# Nanobody replacements at the surface of an HTH cro/C1-type domain-containing protein

The target was an HTH cro/C1-type domain-containing protein, named for a helix-turn-helix fold commonly used to bind DNA. The site comprised several helices and their adjoining loops.

Target sequence: MVTLSMAHAKKLKVIRQAEGMTQSEFAEALGIGLGTIKNYESGIKGVGALILDKVTNHPRFTKYTLWLMTGNIAPESGQVDPALSPDGHVSTSRSQKLQEAG

Starting nanobody sequence: QWQLVESGGGLVQAGGSLRLSCTASGFSARIYLMGWYRQTAGNEREWVAFIFINGLRVYADSVKGRFTISRDNAKNTVYLQMNSLKPEDTAVYYCAAVTASDGIEIHWGQGTPVTVSS

Folding the sequences together gives this model.
């Protein structure tokens, strides 16, 4: 079993919150157990590699994969961070100027 | 143990083309994405293109429409076809593989110099 770092567990929580989802809703959307989400968000356990597969292949969440894995974004290719997501309540027109160099 | 073996760099006239390749071997952890960063003297490495394990391809804005990333799963090899090259594409191109084993890690190749002359 391969486990993500705690920093990546926090990124997954940010994704869930930006999508406006409860833990239960996020579990259902990804097809994983609710306990899995509760464990990584509470810090009891790390995140297994399975959740990367689920996010990468999910039509709603695949847009965060580049950010999750590398910290980079590519808005013209449809890859965003949670601050740029329509569901994440992107509040400023300046978002496209805040890209990190990469 | 693990290796990323790059090839295909060199000198080319502006407007020309080059094809980079990178073969991965010896990885025990799953590779979630492979692609390239590039680096000019005195600057940080900047990402160029990635191909995801599910086949999704992403490009930095500066190369989109000119570069194409592809993968041959049988050879565990990714290719970067670089067309319509410009002098500003001059850099050392580093193959990168992103894995998850004990955390998410980026693995780097040795780097392949690309020079585009005007």

All structures and outcomes described here were computed, with each effect judged at a predicted interface and none measured. Numbering is sequential along each chain and follows no antibody scheme.

The nanobody's binding loops, CDR1 to CDR3, initially gathered around target Leu66, Met69 and Thr70, while its framework reached the target loop from Asn72 to Glu76. Each round made replacements in the best design so far.

## The loops around target Met69

In round 1, valine 98 to threonine in CDR3 left predicted binding essentially unchanged. Both side chains rested against target Met69, suggesting that a hydroxyl was tolerated within the same branched shape. The starting design was kept.

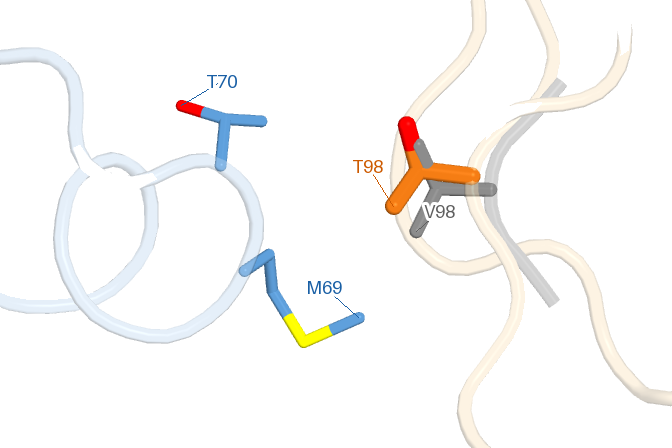
Valine 98 to threonine beside target Met69 and Thr70, with the old side chain gray, the new one orange and target residues blue. In every panel, a dashed line is a polar contact in that particular model; some don't hold up in repeat predictions, and the text doesn't count them.

Round 2 combined tyrosine 32 to histidine in CDR1, valine 58 to leucine in CDR2 and serine 101 to tryptophan in CDR3, and ranked worse. Binder Tyr32 had hydrogen-bonded to the backbone of target Ala49 and lain against Leu52, Asp53 and Met69. Binder Val58 had met target Leu66 and Ser77, whereas Ser101 had no stable partner. The variant could not be placed reliably, so lost packing and added bulk were both possible causes.

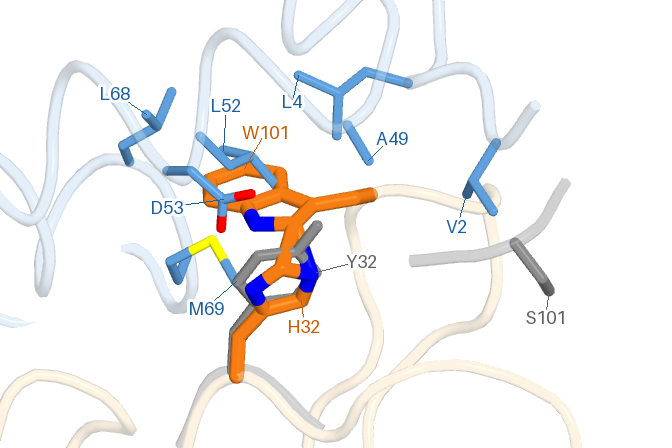
Serine 101 to tryptophan and tyrosine 32 to histidine, overlaid on the earlier pose, with target Leu4, Ala49, Leu52, Asp53 and Met69.

Round 3 changed valine 98 to isoleucine, aspartate 102 to asparagine and glycine 103 to proline, all in CDR3, and ranked about the same. Binder Ile98 stayed on target Met69, Asn102 grazed target Val47 and Gly48, and Pro103 settled against target Ser5, which glycine had only brushed. These small adjustments were not retained.

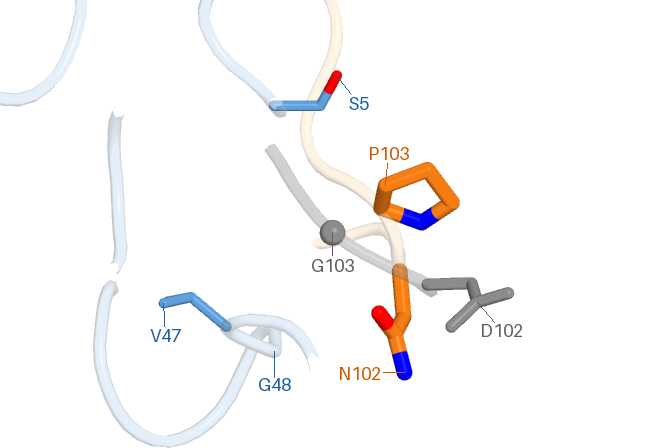
Aspartate 102 to asparagine and glycine 103 to proline near target Ser5, Val47 and Gly48, with the old binder overlaid on the new pose.

## CDR3 and the aromatic face of CDR2

In round 4, isoleucine 104 to leucine in CDR3 made no appreciable difference to predicted affinity. Leucine kept the contacts with target His8 and Met69 and also reached target Leu4 and Leu52. The wider hydrophobic contact brought no evident advantage.

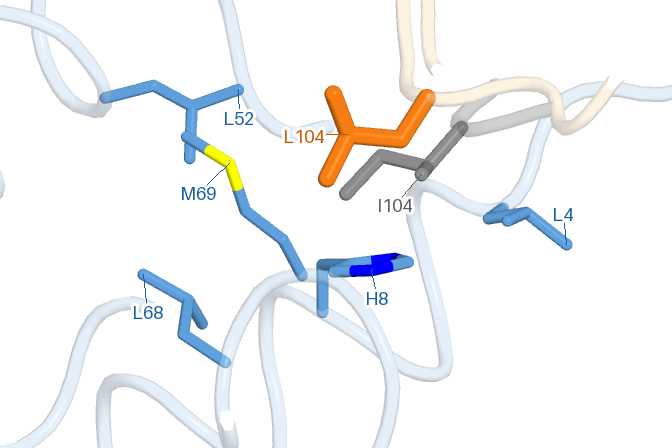
Isoleucine 104 to leucine among target Leu4, His8, Leu52, Leu68 and Met69.

Alanine 100 to leucine, in round 5, also left the rank about level. The CDR3 alanine had scarcely reached target Leu52, while the longer leucine lay against target Gly48, Ala49 and Leu52. Nonpolar packing here did not appear to be limiting, and neither leucine was carried forward.

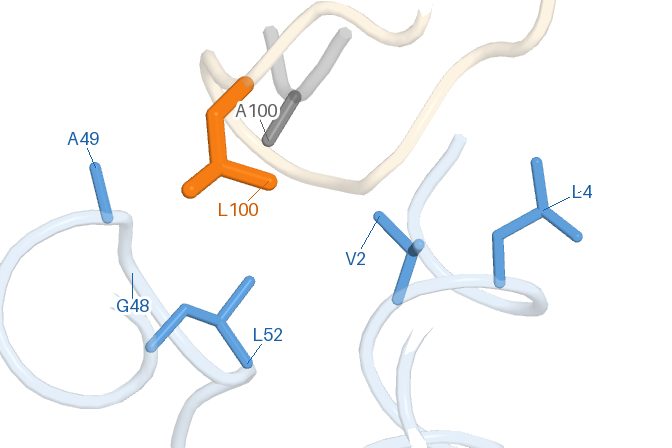
Alanine 100 to leucine near target Gly48, Ala49 and Leu52.

Round 6 introduced phenylalanine 52 to asparagine and leucine 56 to asparagine in CDR2, with aspartate 102 to glutamine, and predicted binding was greatly reduced. Binder Phe52 had covered target Thr65, Leu66 and Gln79, whereas Leu56 only skimmed Gln79 and Asp102 had no lasting contact. No dependable pose emerged, but exchanging a broad nonpolar ring for a small amide seemed the likeliest cause.

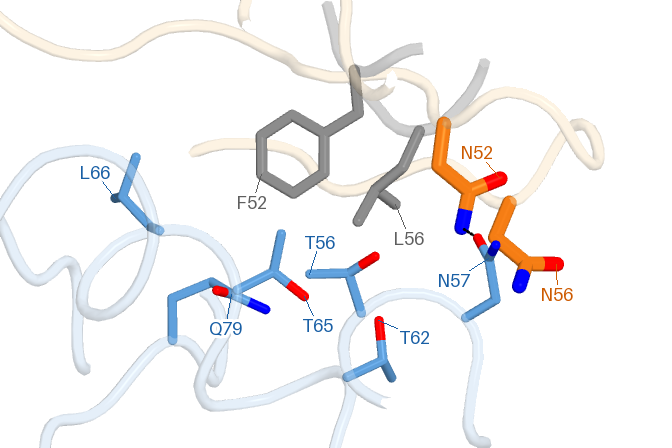
Phenylalanine 52 to asparagine and leucine 56 to asparagine near target Thr65, Leu66 and Gln79.

With glycine 103 to tyrosine in round 7, predicted binding was unchanged. The new CDR3 ring leaned on target Leu4, where glycine had made only glancing contact with Leu4 and Ser5. This edge apparently had room for bulk without needing it.

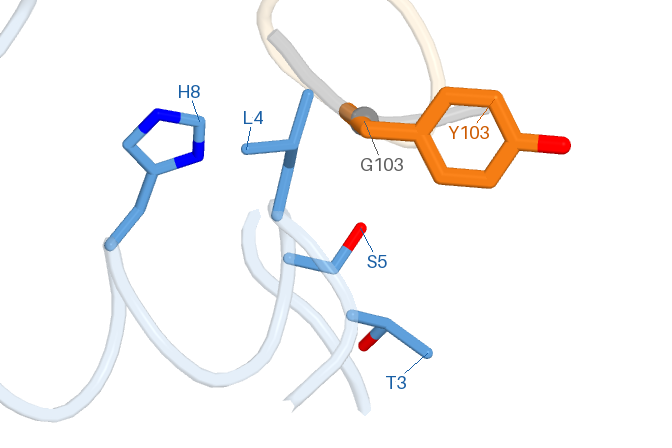
Glycine 103 to tyrosine beside target Thr3, Leu4, Ser5 and His8.

Round 8 joined arginine 30 to serine in CDR1 with threonine 99 to valine and aspartate 102 to glutamate in CDR3, and ranked about the same. Serine gave up the salt bridge from binder Arg30 to target Asp53, and neither CDR3 position engaged the target steadily before or after. The bridge therefore seemed dispensable, as ion pairs exposed to water often are.

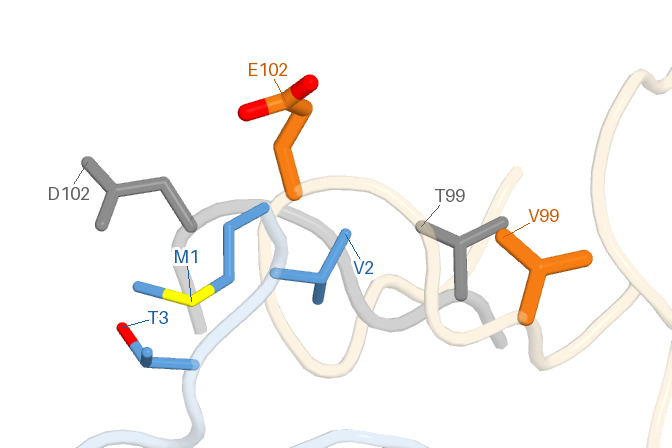
Aspartate 102 to glutamate and threonine 99 to valine with target Met1, Val2 and Thr3.

In round 9, phenylalanine 50 to glutamine and valine 58 to histidine in CDR2, with glycine 103 to isoleucine, were predicted to impair binding severely. Binder Phe50 had rested on target Leu66 and Thr70, and Val58 on target Leu66 and Ser77, while Gly103 made little contact. The variant had no trustworthy pose. Putting two polar groups over a leucine plausibly spoiled its hydrophobic cover, although neither was tested alone.

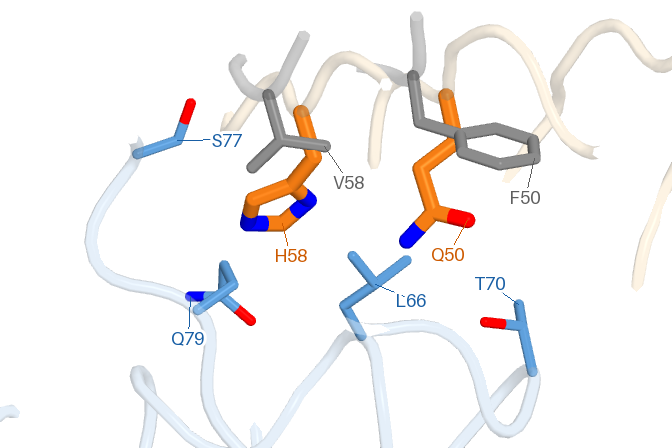
Valine 58 to histidine and phenylalanine 50 to glutamine with target Leu66, Thr70, Ser77 and Gln79.

## The target Thr65 patch and the periphery

Round 10 changed leucine 33 to isoleucine in CDR1, and phenylalanine 52 to leucine and arginine 57 to threonine in CDR2, with little effect on rank. Binder position 33 kept target Met69 but lost Thr70, and position 52 kept target Thr65 but lost Leu66 and Gln79. Position 57 had no steady partner in either form. Set against round 6, this suggested that position 52 could shrink if it stayed nonpolar.

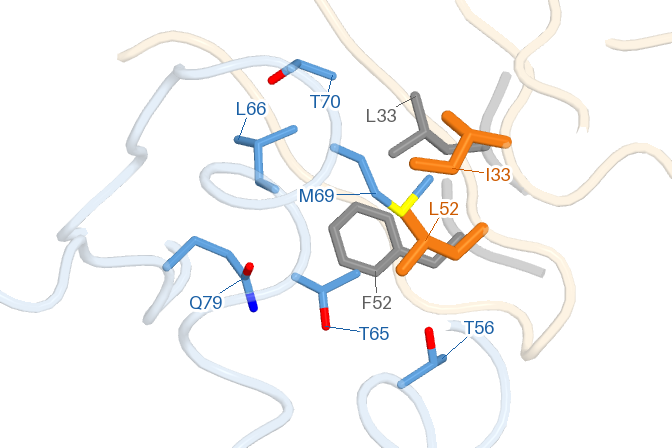
Phenylalanine 52 to leucine and leucine 33 to isoleucine with target Thr65, Leu66, Met69, Thr70 and Gln79.

In round 11, phenylalanine 52 to leucine, leucine 56 to phenylalanine and serine 101 to threonine left predicted affinity similar. Binder Leu52 again met only target Thr65, Phe56 lost the faint contact with target Gln79, and Thr101 brushed target Val2 and Thr3. A new hydrogen bond from binder Asn54 to target Thr62 may have offset some lost packing. The starting design remained the best design so far.

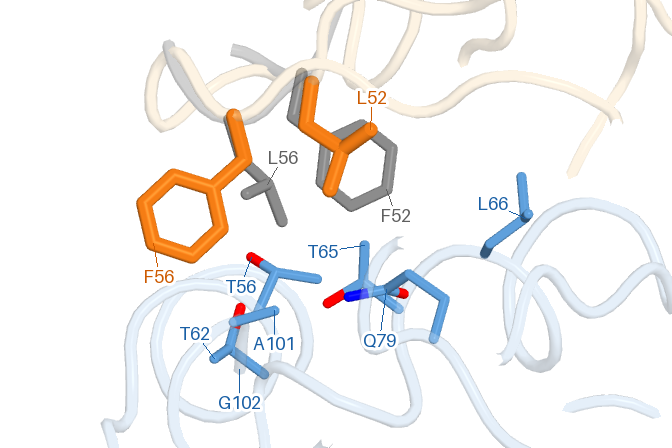
Phenylalanine 52 to leucine and leucine 56 to phenylalanine near target Thr62, Thr65, Leu66 and Gln79.

In round 12, isoleucine 106 to threonine in CDR3 was predicted to improve binding. Neither residue touched the target consistently, so the contacts did not explain the gain. Thr106 was carried forward in the new best design so far.

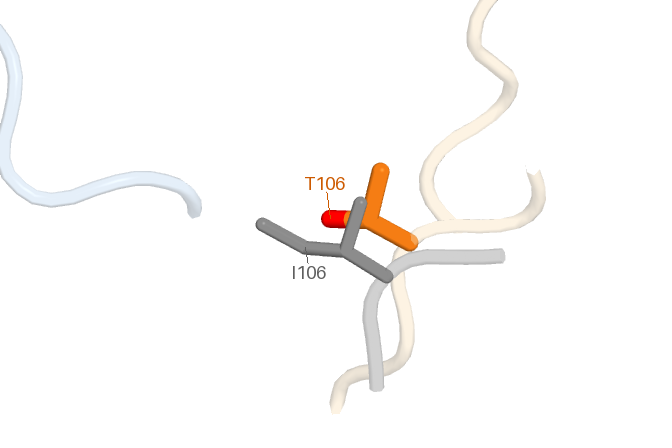
Isoleucine 106 to threonine, with no target residue near enough to be drawn.

Round 13 added arginine 30 to lysine, phenylalanine 52 to leucine and valine 58 to glutamine, and ranked far lower. Binder Arg30 had paired with target Asp53, Phe52 had covered target Thr65, Leu66 and Gln79, and Val58 had met target Leu66, Ser77 and Gln79. The variant's placement was uncertain. Because earlier rounds tolerated both the loss of Arg30 and leucine at 52, the longer, polar Gln58 was the leading suspect.

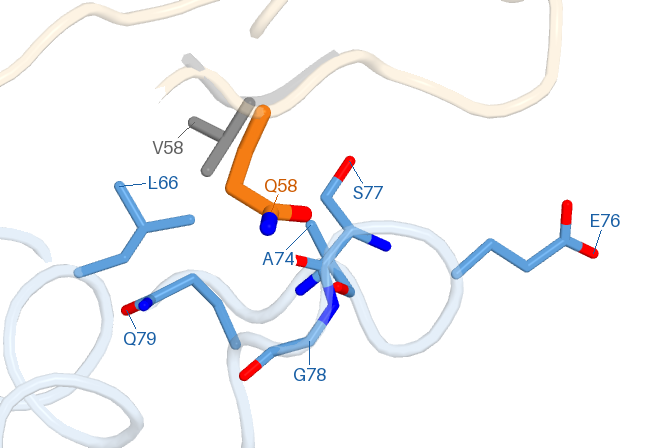
Valine 58 to glutamine, overlaid on the earlier pose, near target Leu66, Ser77 and Gln79.

## Target Met69, Thr70 and the flanking contacts

Round 14 combined leucine 33 to isoleucine in CDR1, isoleucine 53 to serine in CDR2 and valine 98 to asparagine in CDR3, and predicted binding was greatly improved. In the preceding best design, binder Leu33 and Val98 each contacted only target Met69. Ile33 now spanned target Thr65, Leu66, Met69 and Thr70, while Asn98 lay against Met69 and Thr70 and hydrogen-bonded to the Met69 backbone. Binder Ser53 gave up a marginal contact with target Thr56.

The asparagine amide may have supplied a bond that valine and isoleucine cannot form and the shorter threonine had not made. No single replacement could be credited, however, and Ile33 had brought no gain with different partners in round 10.

Elsewhere, binder Trp47 and Val58 left target Leu66, and Lys64 lost its packing against target Glu76, though the two were joined by a salt bridge. In this model, binder Ser101 and Asp102 engaged the target's N-terminal segment. All three replacements were carried forward alongside Thr106.

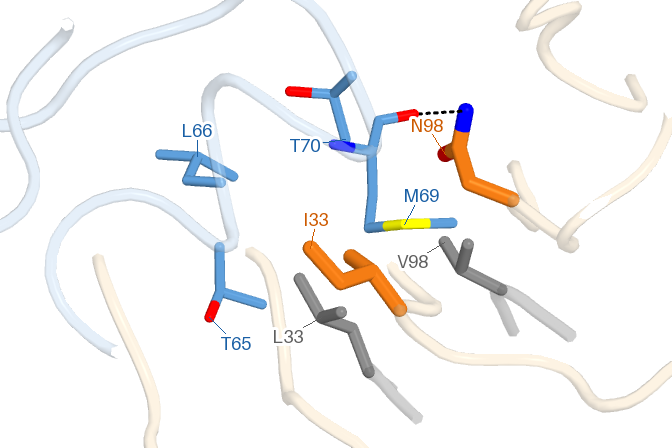
Leucine 33 to isoleucine and valine 98 to asparagine with target Thr65, Leu66, Met69 and Thr70.

In round 15, tyrosine 32 to asparagine in CDR1, with asparagine 54 to leucine and valine 58 to threonine in CDR2, gave much lower predicted affinity. Binder Tyr32 had lain on target Leu52 and Met69 and hydrogen-bonded to Asp53. Binder Asn54 had skimmed target Thr56, Asn57 and Thr62, and Val58 had met target Ser77. Asparagine probably lacked the tyrosine's reach and surface, but without a reliable pose the other replacements could not be excluded as causes.

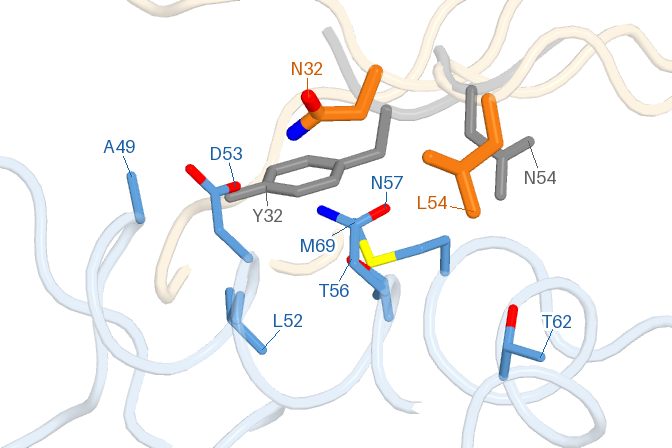
Tyrosine 32 to asparagine and asparagine 54 to leucine, overlaid on the earlier pose, with target Leu52, Asp53, Thr56, Thr62 and Met69.

Serine 101 to glycine in CDR3, the sole replacement in round 16, ranked far worse. The serine's backbone had hydrogen-bonded to target Ser5, whereas glycine merely grazed target Val47. Binder Ile33 and Asn98 lost target Thr70, and Tyr37 lost its hydrogen bond to target Asn72. Binder Tyr32 regained its bond to the target Ala49 backbone and Ile104 returned to target Met69, without making up the difference. Since glycine can form the same backbone bonds, its flexibility may have unsettled the loop and shifted the wider interface.

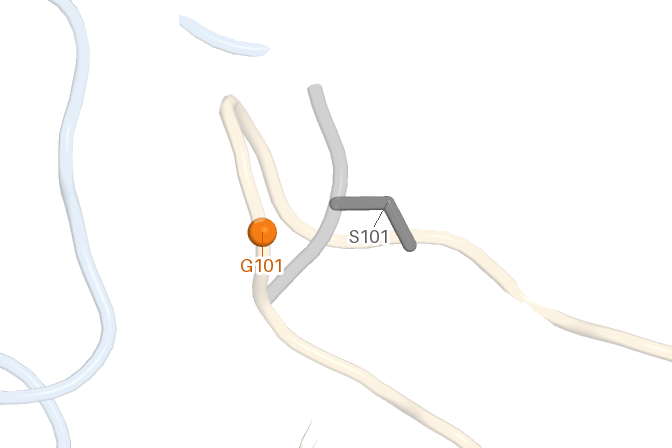
Serine 101 to glycine, with the old binder overlaid on the new pose and no target residue near enough to be drawn.

Round 17 changed valine 58 to isoleucine, aspartate 102 to threonine and isoleucine 104 to tyrosine, and predicted binding was sharply reduced. Binder positions 58 and 104 kept their respective contacts with target Ser77 and Lys11. Binder Asp102 had nestled against target Ser5 and Met6 and hydrogen-bonded to the backbones of Met6 and Ala7, but threonine only brushed Leu4 and Ser5. Binder Ile33 also lost target Thr70, and Trp47 lost target Asn72. A carboxylate suits the free backbone NH groups at the start of a helix, so its removal was a plausible cause, though not one tested alone.

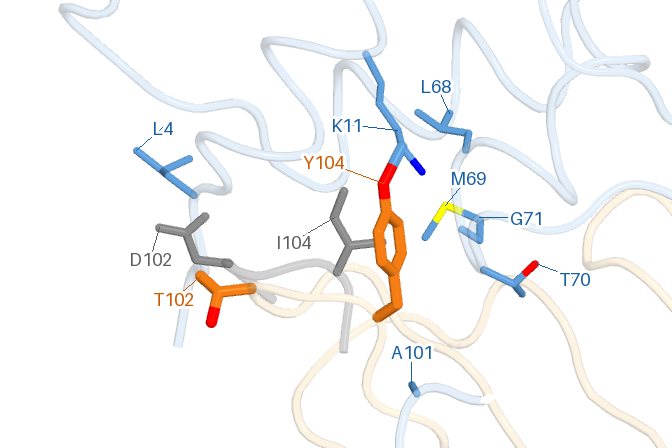
Isoleucine 104 to tyrosine and aspartate 102 to threonine near target Leu4, Lys11, Met69 and Thr70.

## The interface as a whole

The best design overall came from round 14 and carried leucine 33 to isoleucine, isoleucine 53 to serine, valine 98 to asparagine and isoleucine 106 to threonine. It ranked far higher than the start, and its interface was predicted with moderate confidence.

Final nanobody sequence: QWQLVESGGGLVQAGGSLRLSCTASGFSARIYIMGWYRQTAGNEREWVAFIFSNGLRVYADSVKGRFTISRDNAKNTVYLQMNSLKPEDTAVYYCAANTASDGIETHWGQGTPVTVSS

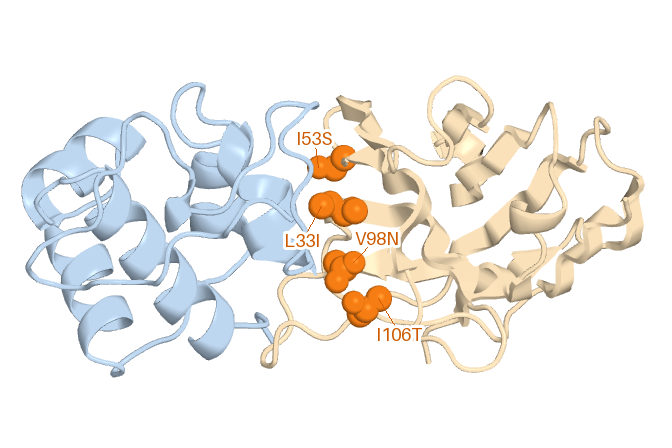
The whole final complex, with the target pale blue, the binder pale orange and side chains that differ from the start as orange spheres.

The predictions favored a hydrophobic center, with binder Ile33, Phe50 and Phe52 covering target Thr65, Leu66, Met69 and Thr70, and the ring of binder Tyr32 over target Leu52 and Met69. Around it they favored well-placed hydrogen bonds: an amide at binder position 98 for the Met69 backbone, serine at 101 with its backbone bonded to target Ser5, and aspartate at 102 for the start of the first target helix. Framework Tyr37, Trp47 and Lys64 met the target loop from Asn72 to Glu76, and threonine was preferred to isoleucine at 106 despite making no steady contact.

The predictions disfavored glycine at binder position 101 and, on the weaker evidence of combined replacements, polar residues at 50 or 52, loss of Tyr32, and loss of Asp102 once it had engaged the target. Valine was the safest choice at 58, since every variant that altered it ranked lower, though always with other replacements present. Simply adding nonpolar contact at positions 100, 103 or 104 of the starting design did not raise predicted affinity.